Q: The target is the FAD assembly factor SdhE from Hydrogenovibrio: MYQLLTPTWQILTEELQRKALANACRRGNAETEVLLKPYVSQLKNEDERILFARLLEQEDQALFEWMMDEMQAPDEFRELIRNIRRHYLQVEGSF
The starting minibinder is: SESEEEEEEENRREARRLMRKVRKQIKRFLRASGREAERVFFWIQVLLLRAKKAARRSGSKRLERQVRKLKRRAKKLERRL

Structure prediction before any mutation:
Amino acid sequence: MYQLLTPTWQILTEELQRKALANACRRGNAETEVLLKPYVSQLKNEDERILFARLLEQEDQALFEWMMDEMQAPDEFRELIRNIRRHYLQVEGSF
Amino acid sequence: SESEEEEEEENRREARRLMRKVRKQIKRFLRASGREAERVFFWIQVLLLRAKKAARRSGSKRLERQVRKLKRRAKKLERRL
Repeated sequence: MYQLLTPTWQILTEELQRKALANACRRGNAETEVLLKPYVSQLKNEDERILFARLLEQEDQALFEWMMDEMQAPDEFRELIRNIRRHYLQVEGSF
Repeated sequence: SESEEEEEEENRREARRLMRKVRKQIKRFLRASGREAERVFFWIQVLLLRAKKAARRSGSKRLERQVRKLKRRAKKLERRL
């Protein structure tokens, strides 16, 4: 279980926060990592990085299911997941 | 080089594996409707993008052509959503 939002998080620079998030995108399944990792560069401010960190603290199975269908995700994550999915398709390859 | 050849062979296997998964998911897509069809179609897109990368890294133009053909088939199916 990942813990990202510790007291140490508060003293990290933006660059270090992004590195911690990118590292935490490494999960037990390749599909979750493939979708999540490209999005780290799209997080514009700390509020967005904190929300992303909370998403990454979720269980692997739940995260995978939500990535496949954002309507199954808690309301707080739904728009973020929708944006992650859209970004992946736009940047990694035109369909 | 020897390690380059091994990596290319691994990518050829990966590309073929991913294409088989795409074909399986296309069959599921054709039987699905509503939210299920949308979920399966997103999965198809992810698998195709991964297959494209593996085929490109494999050094096989044949595999690249096969992935492009499968992508075009999947793109036609998008109209059913």

A: All structures and outcomes here are computed predictions, not measurements.

Q: Binder Glu64, in helix 3, has no lasting contact with the target. What is the predicted effect of p.Glu64Gln on binding?

A: None. Gln64 makes no lasting contact either, so the charge here probably matters little. The starting design remains the current lead.

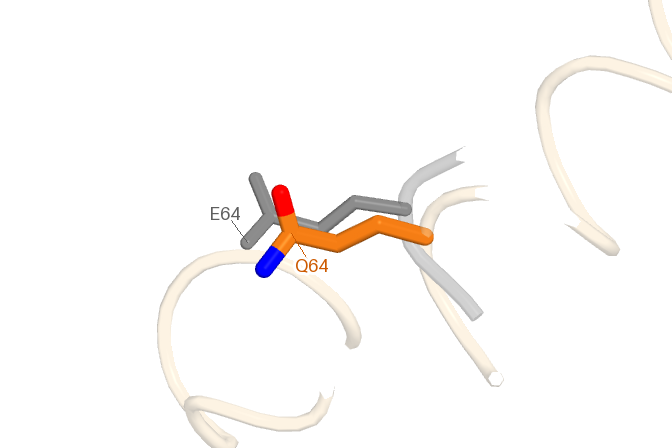
The p.Glu64Gln site, old side chain gray and new orange, with no target residue near enough to appear in blue. Throughout, dashed lines are the polar contacts of just the one model drawn; the description keeps to bonds found in a majority of the models.

Q: In binder helix 2, Leu49 rests against target Tyr88, Glu92 and Gly93, and Lys53 forms a salt bridge with that glutamate. Suppose p.Leu49Asp + p.Lys53Tyr were introduced. What would happen?

A: Predicted binding weakens sharply, and no reliable pose emerges. Placing an acid near target Glu92 while removing its positive partner may cause repulsion, though neither mutation is isolated.

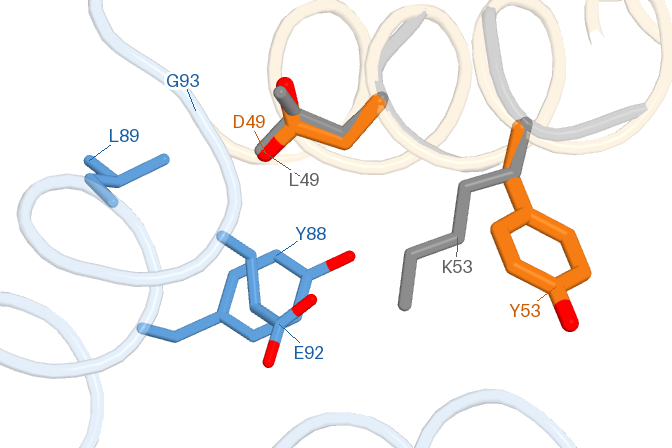
The p.Leu49Asp + p.Lys53Tyr variant overlaid on the lead's pose, near target Tyr88 and Glu92.

Q: Binder Phe42, in helix 2, nestles among target Leu35, Met68, Arg85 and Leu89, while binder Leu49 meets Tyr88, Glu92 and Gly93. Does p.Phe42Met + p.Leu49Phe make a weaker binder?

A: Yes, it is predicted to be much weaker, with its placement uncertain. Flexible methionine may fill the ring's space poorly, but either mutation could contribute.

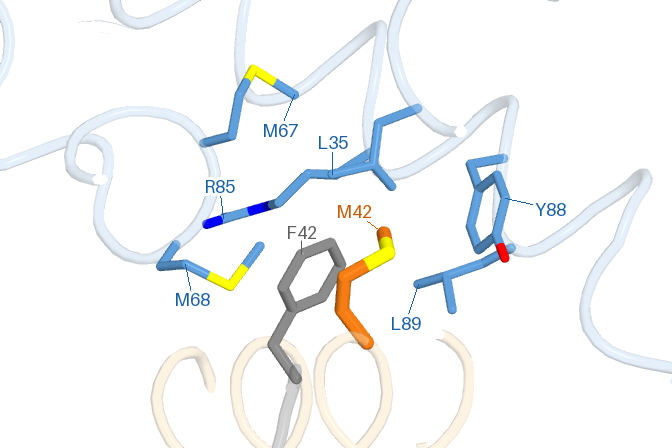
The p.Phe42Met site among target Leu35, Met68, Arg85 and Leu89.

Q: Binder Arg35, also in helix 2, pairs with the charge of target Asp69 and touches Met71. Does p.Arg35Val + p.Phe42Ile, which also replaces the ring beside target Met68, give better affinity than the current lead?

A: No, poorer predicted affinity, without a dependable pose. Losing the salt bridge, the aromatic packing or both could explain it.

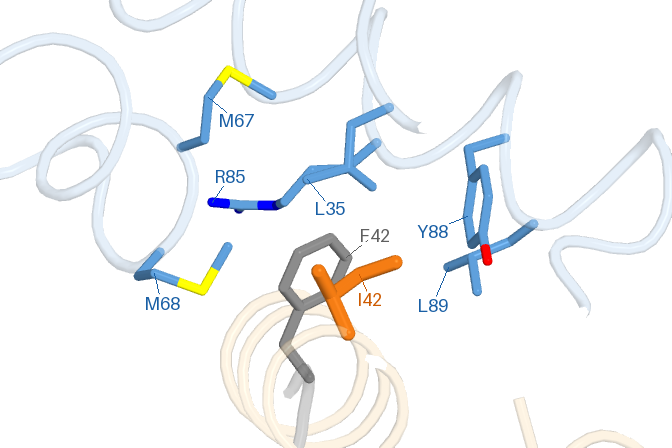
The p.Phe42Ile site among target Leu35, Met68, Arg85 and Leu89.

Q: Binder Phe41, in helix 2, lies against target Phe95. Up, down or flat: binding after p.Phe41Ile?

A: Down, in the prediction, and the new contacts are uncertain. Isoleucine is still hydrophobic, which suggests that the ring's shape or reach matters.

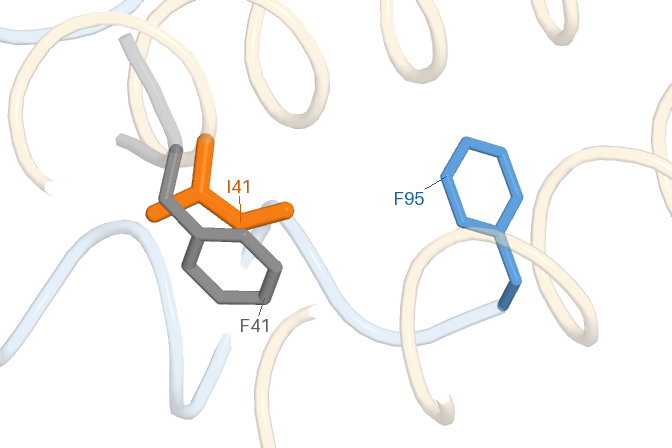
The p.Phe41Ile site beside target Phe95.

Q: Along binder helix 2, Gln45 touches target Leu89 and Phe95, and Arg50 makes a salt bridge with target Glu31. What verdict describes the predicted effect of p.Gln45Asp + p.Arg50His?

A: Decline. It is a steep one, leaving no trustworthy pose. Aspartate may sit badly among hydrophobic neighbours, and the shorter, mostly neutral histidine probably cannot keep the bridge.

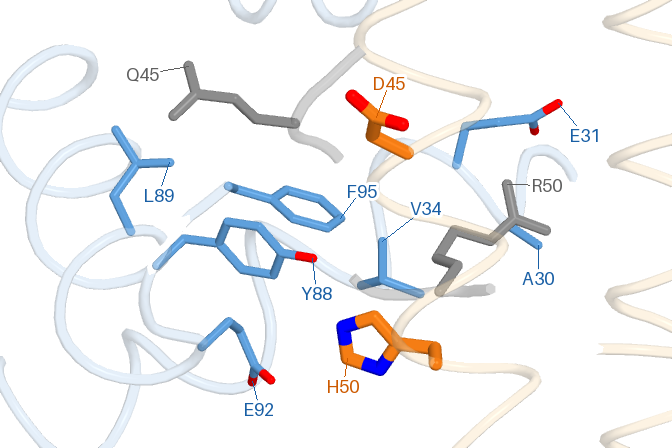
The p.Gln45Asp + p.Arg50His sites with target Glu31, Leu89 and Phe95.

Q: Suppose p.Phe42Val alone replaced the binder ring that meets target Leu35, Met68, Arg85 and Leu89. What would happen to binding?

A: It is expected to weaken greatly, and no convincing pose appears. This isolates position 42, where valine is probably too small to span those target residues.

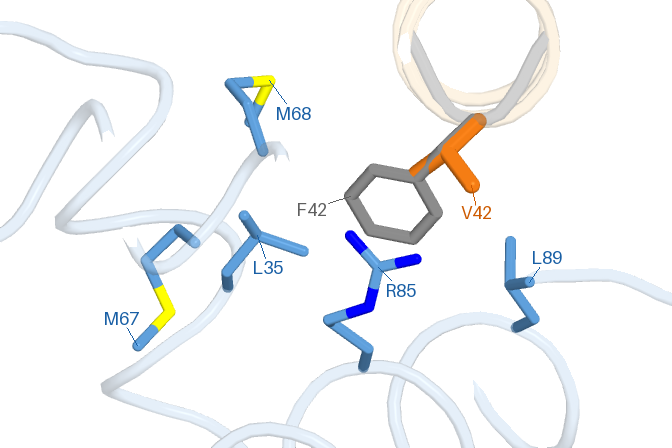
The p.Phe42Val variant overlaid on the lead's pose, near target Leu35, Met68, Arg85 and Leu89.

Q: Binder Arg50 pairs with target Glu31, while Glu78 in binder helix 3 only grazes target Phe95. Does p.Arg50Tyr + p.Glu78Pro weaken binding?

A: Yes, modelled binding is far weaker, with no clear placement. Tyrosine removes the positive charge and proline may disturb the helix, but their effects cannot be separated.

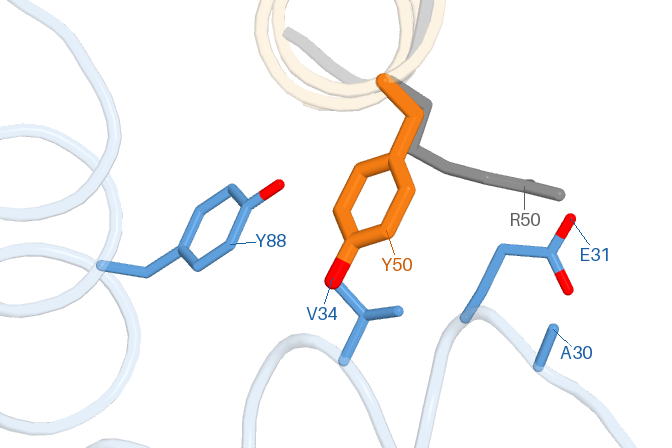
The p.Arg50Tyr site overlaid on the lead's pose, near target Glu31, Val34 and Tyr88.

Q: Binder Lys75, in helix 3, leans on target Phe95. Does p.Lys75Tyr give better affinity than the current lead?

A: No, predicted affinity is about equal, so it is not kept. Tyr75 has no steady contact. Target Phe95 trades binder Phe41 and Gln45 for Leu49 and Lys52, and that lysine also hydrogen-bonds to the backbone of target Ser94. Binder Arg35 leaves target Met71. The gains and losses may cancel.

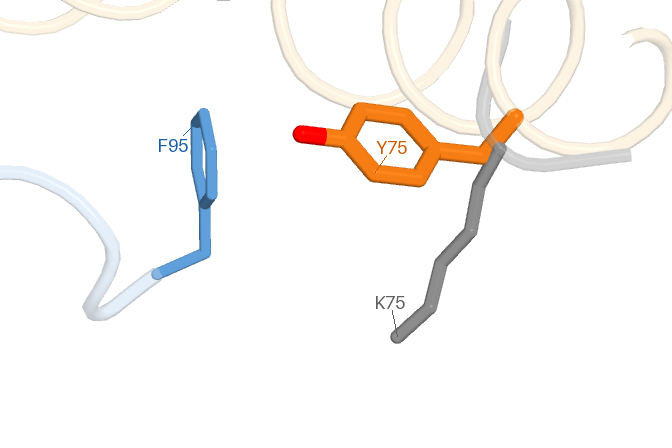
The p.Lys75Tyr site beside target Phe95.

Q: Up, down or flat: binding after p.Arg50Lys, at the binder's salt bridge to target Glu31?

A: Far down, as computed, with the pose in doubt. Positive charge alone seems insufficient, so arginine's reach or its broad hydrogen-bonding tip is probably needed.

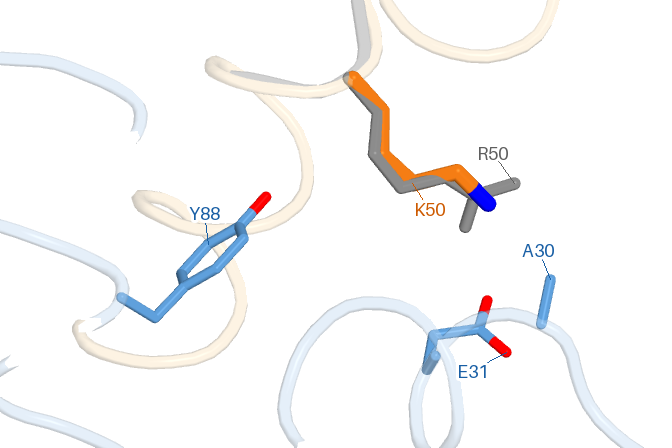
The p.Arg50Lys variant overlaid on the lead's pose, near target Ala30, Glu31 and Tyr88.

Q: Binder Glu8, in helix 1, has no steady target contact. Binder Lys71, in helix 3, touches target Phe95 and hydrogen-bonds to the backbone of Ser94. What is predicted for p.Glu8Arg + p.Lys71Leu?

A: Improvement. This variant becomes the current lead. Leu71 gives up the hydrogen bond but stays against target Phe95, while Arg8 finds no steady partner. Binder Val46 gains contact with target Glu31, and binder Leu48 loses Phe95. Leucine may suit the aromatic ring better, though neither mutation can take sole credit.

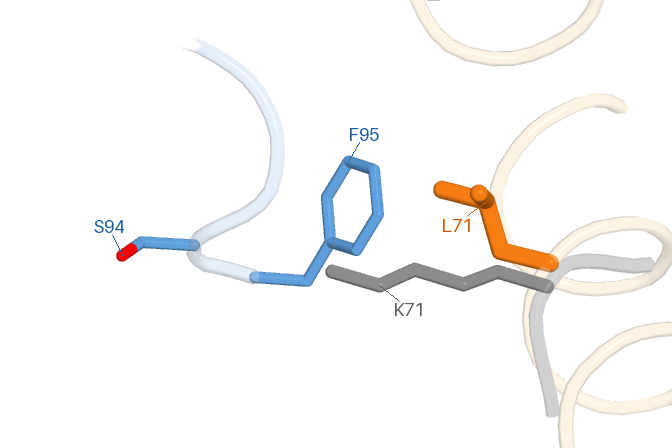
The p.Lys71Leu site beside target Ser94 and Phe95.

Q: In this lead, binder Lys52 in helix 2 hydrogen-bonds to the backbone of target Ser94. What would happen with p.Lys52Arg?

A: Binding is expected to improve, and the mutation joins the current lead. Arg52 bonds to the backbone of target Glu92 instead, perhaps because its longer side chain offers better hydrogen-bond geometry.

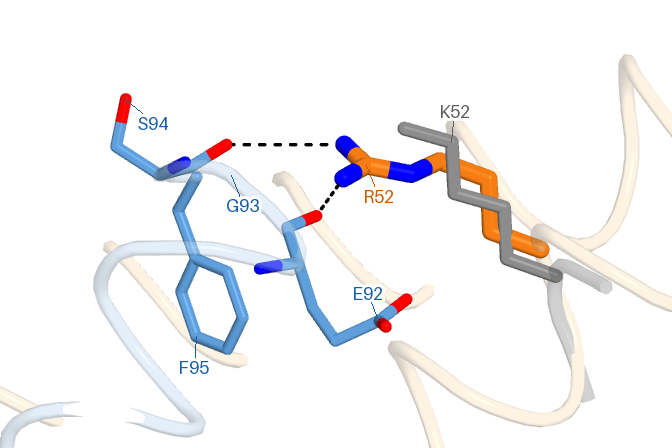
The p.Lys52Arg site with target Glu92, Gly93, Ser94 and Phe95.

Q: Binder Arg35 still bridges to target Asp69 and touches Met71. Does p.Arg35Lys make a weaker binder?

A: Yes, far weaker in the prediction. Lys35 holds neither contact. As at binder position 50, lysine apparently cannot stand in for arginine despite the shared charge.

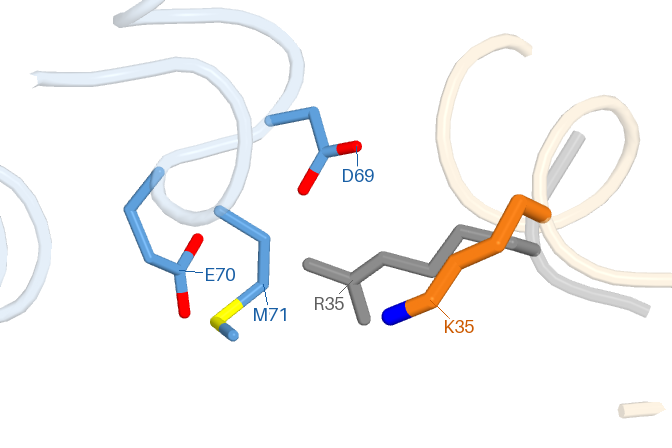
The p.Arg35Lys site with target Asp69, Glu70 and Met71.

Q: Binder Leu49 now rests on target Tyr88 and Glu92. Does p.Leu49Phe alone give better affinity than the current lead?

A: No, modelled affinity is about equal, so leucine stays. Phe49 keeps both contacts and adds target Phe95, which binder Lys75 also regains, and binder Arg52 forms a salt bridge with target Glu92. These contacts do not explain the lack of gain. The tolerance suggests that p.Phe42Met drove the earlier paired loss, although the background differs.

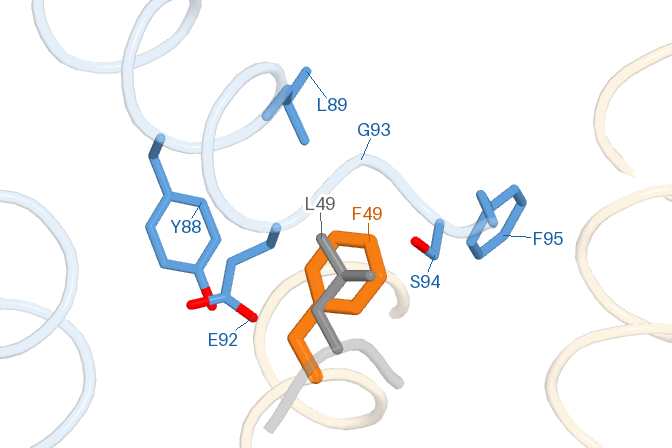
The p.Leu49Phe site with target Tyr88, Glu92 and Phe95.

Q: In binder helix 2, Arg39 forms a salt bridge with target Asp69, and Leu48 again touches target Phe95. Up, down or flat after p.Arg39Trp + p.Leu48Phe?

A: Predicted binding is down. Trp39 lies against target Met68 and Asp69, Phe48 keeps Phe95, and binder Leu47 picks up target Glu31. The extra packing may not repay the lost salt bridge, though Phe48 could also contribute.

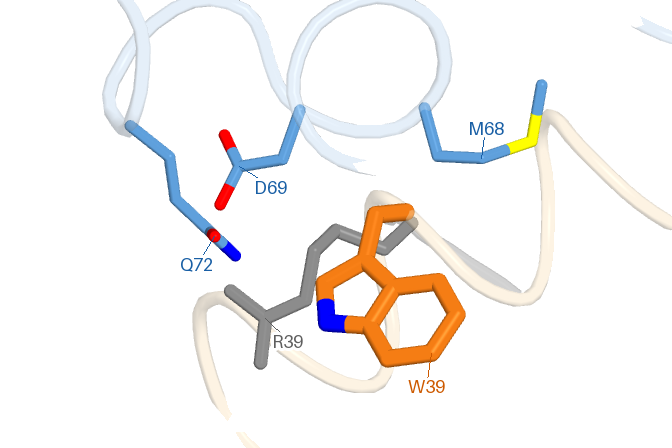
The p.Arg39Trp site with target Met68, Asp69 and Gln72.

Q: Binder Trp43, in helix 2, sits against target Phe64 and Met68, while binder Lys69, in helix 3, has no steady contact. What verdict sums up the prediction for p.Trp43Phe + p.Lys69Arg?

A: Improvement. Both mutations enter the current lead. Phe43 keeps both contacts and adds target Glu31, binder Lys75 regains target Phe95, and Arg69 has no steady partner. The smaller ring may fit more comfortably, but its effect is not isolated.

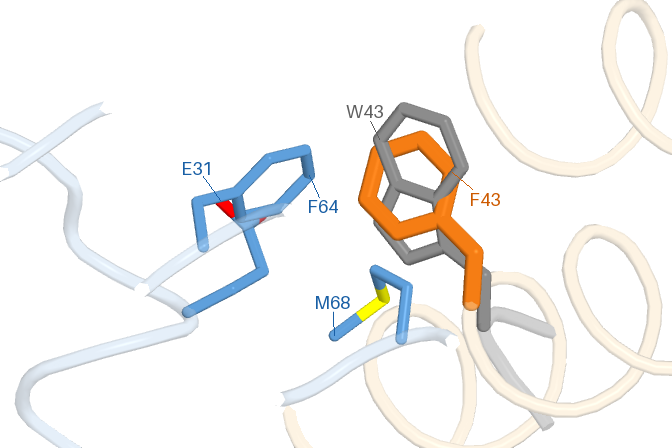
The p.Trp43Phe site with target Glu31, Phe64 and Met68.

Q: Which design is best overall?

A: The one carrying p.Glu8Arg + p.Trp43Phe + p.Lys52Arg + p.Lys69Arg + p.Lys71Leu, which has a confidently modelled interface and far better predicted binding than the start: SESEEEEREENRREARRLMRKVRKQIKRFLRASGREAERVFFFIQVLLLRARKAARRSGSKRLERQVRRLLRRAKKLERRL

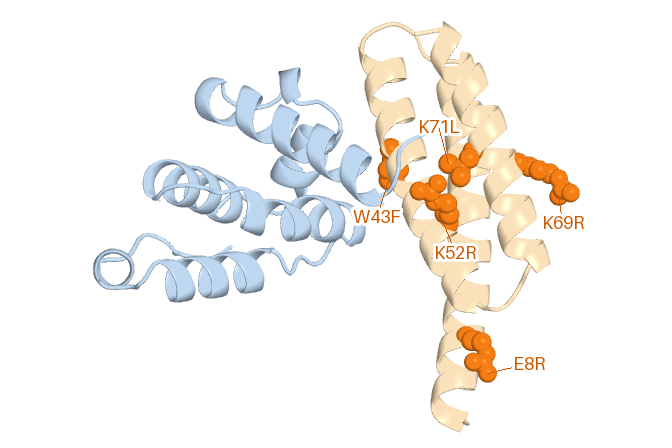
The final complex, target pale blue and binder pale orange, with side chains that differ from the start as orange spheres.

Q: What does this target want from a binder?

A: The predictions favor an interface carried by binder helix 2. Aromatic Phe42 and Phe43 cover the target's hydrophobic patch of Leu35, Phe64, Met68 and Leu89. Binder Phe41 and Gln45, with Leu71, Ala74 and Lys75 from helix 3, surround target Phe95, and binder position 49 accepts leucine or phenylalanine against target Tyr88.

Around that core they favor arginine at binder positions 35, 50 and 52, facing target Asp69, Glu31 and the Glu92 backbone respectively. Binder Lys21 and Lys53 add salt bridges to target Glu31 and Glu92. They disfavor lysine at 35 or 50 and swapping the rings at 41 or 42 for smaller aliphatic side chains. Acids at 45 or 49 and tryptophan at 39 also look unfavorable, though that evidence comes only from paired mutations.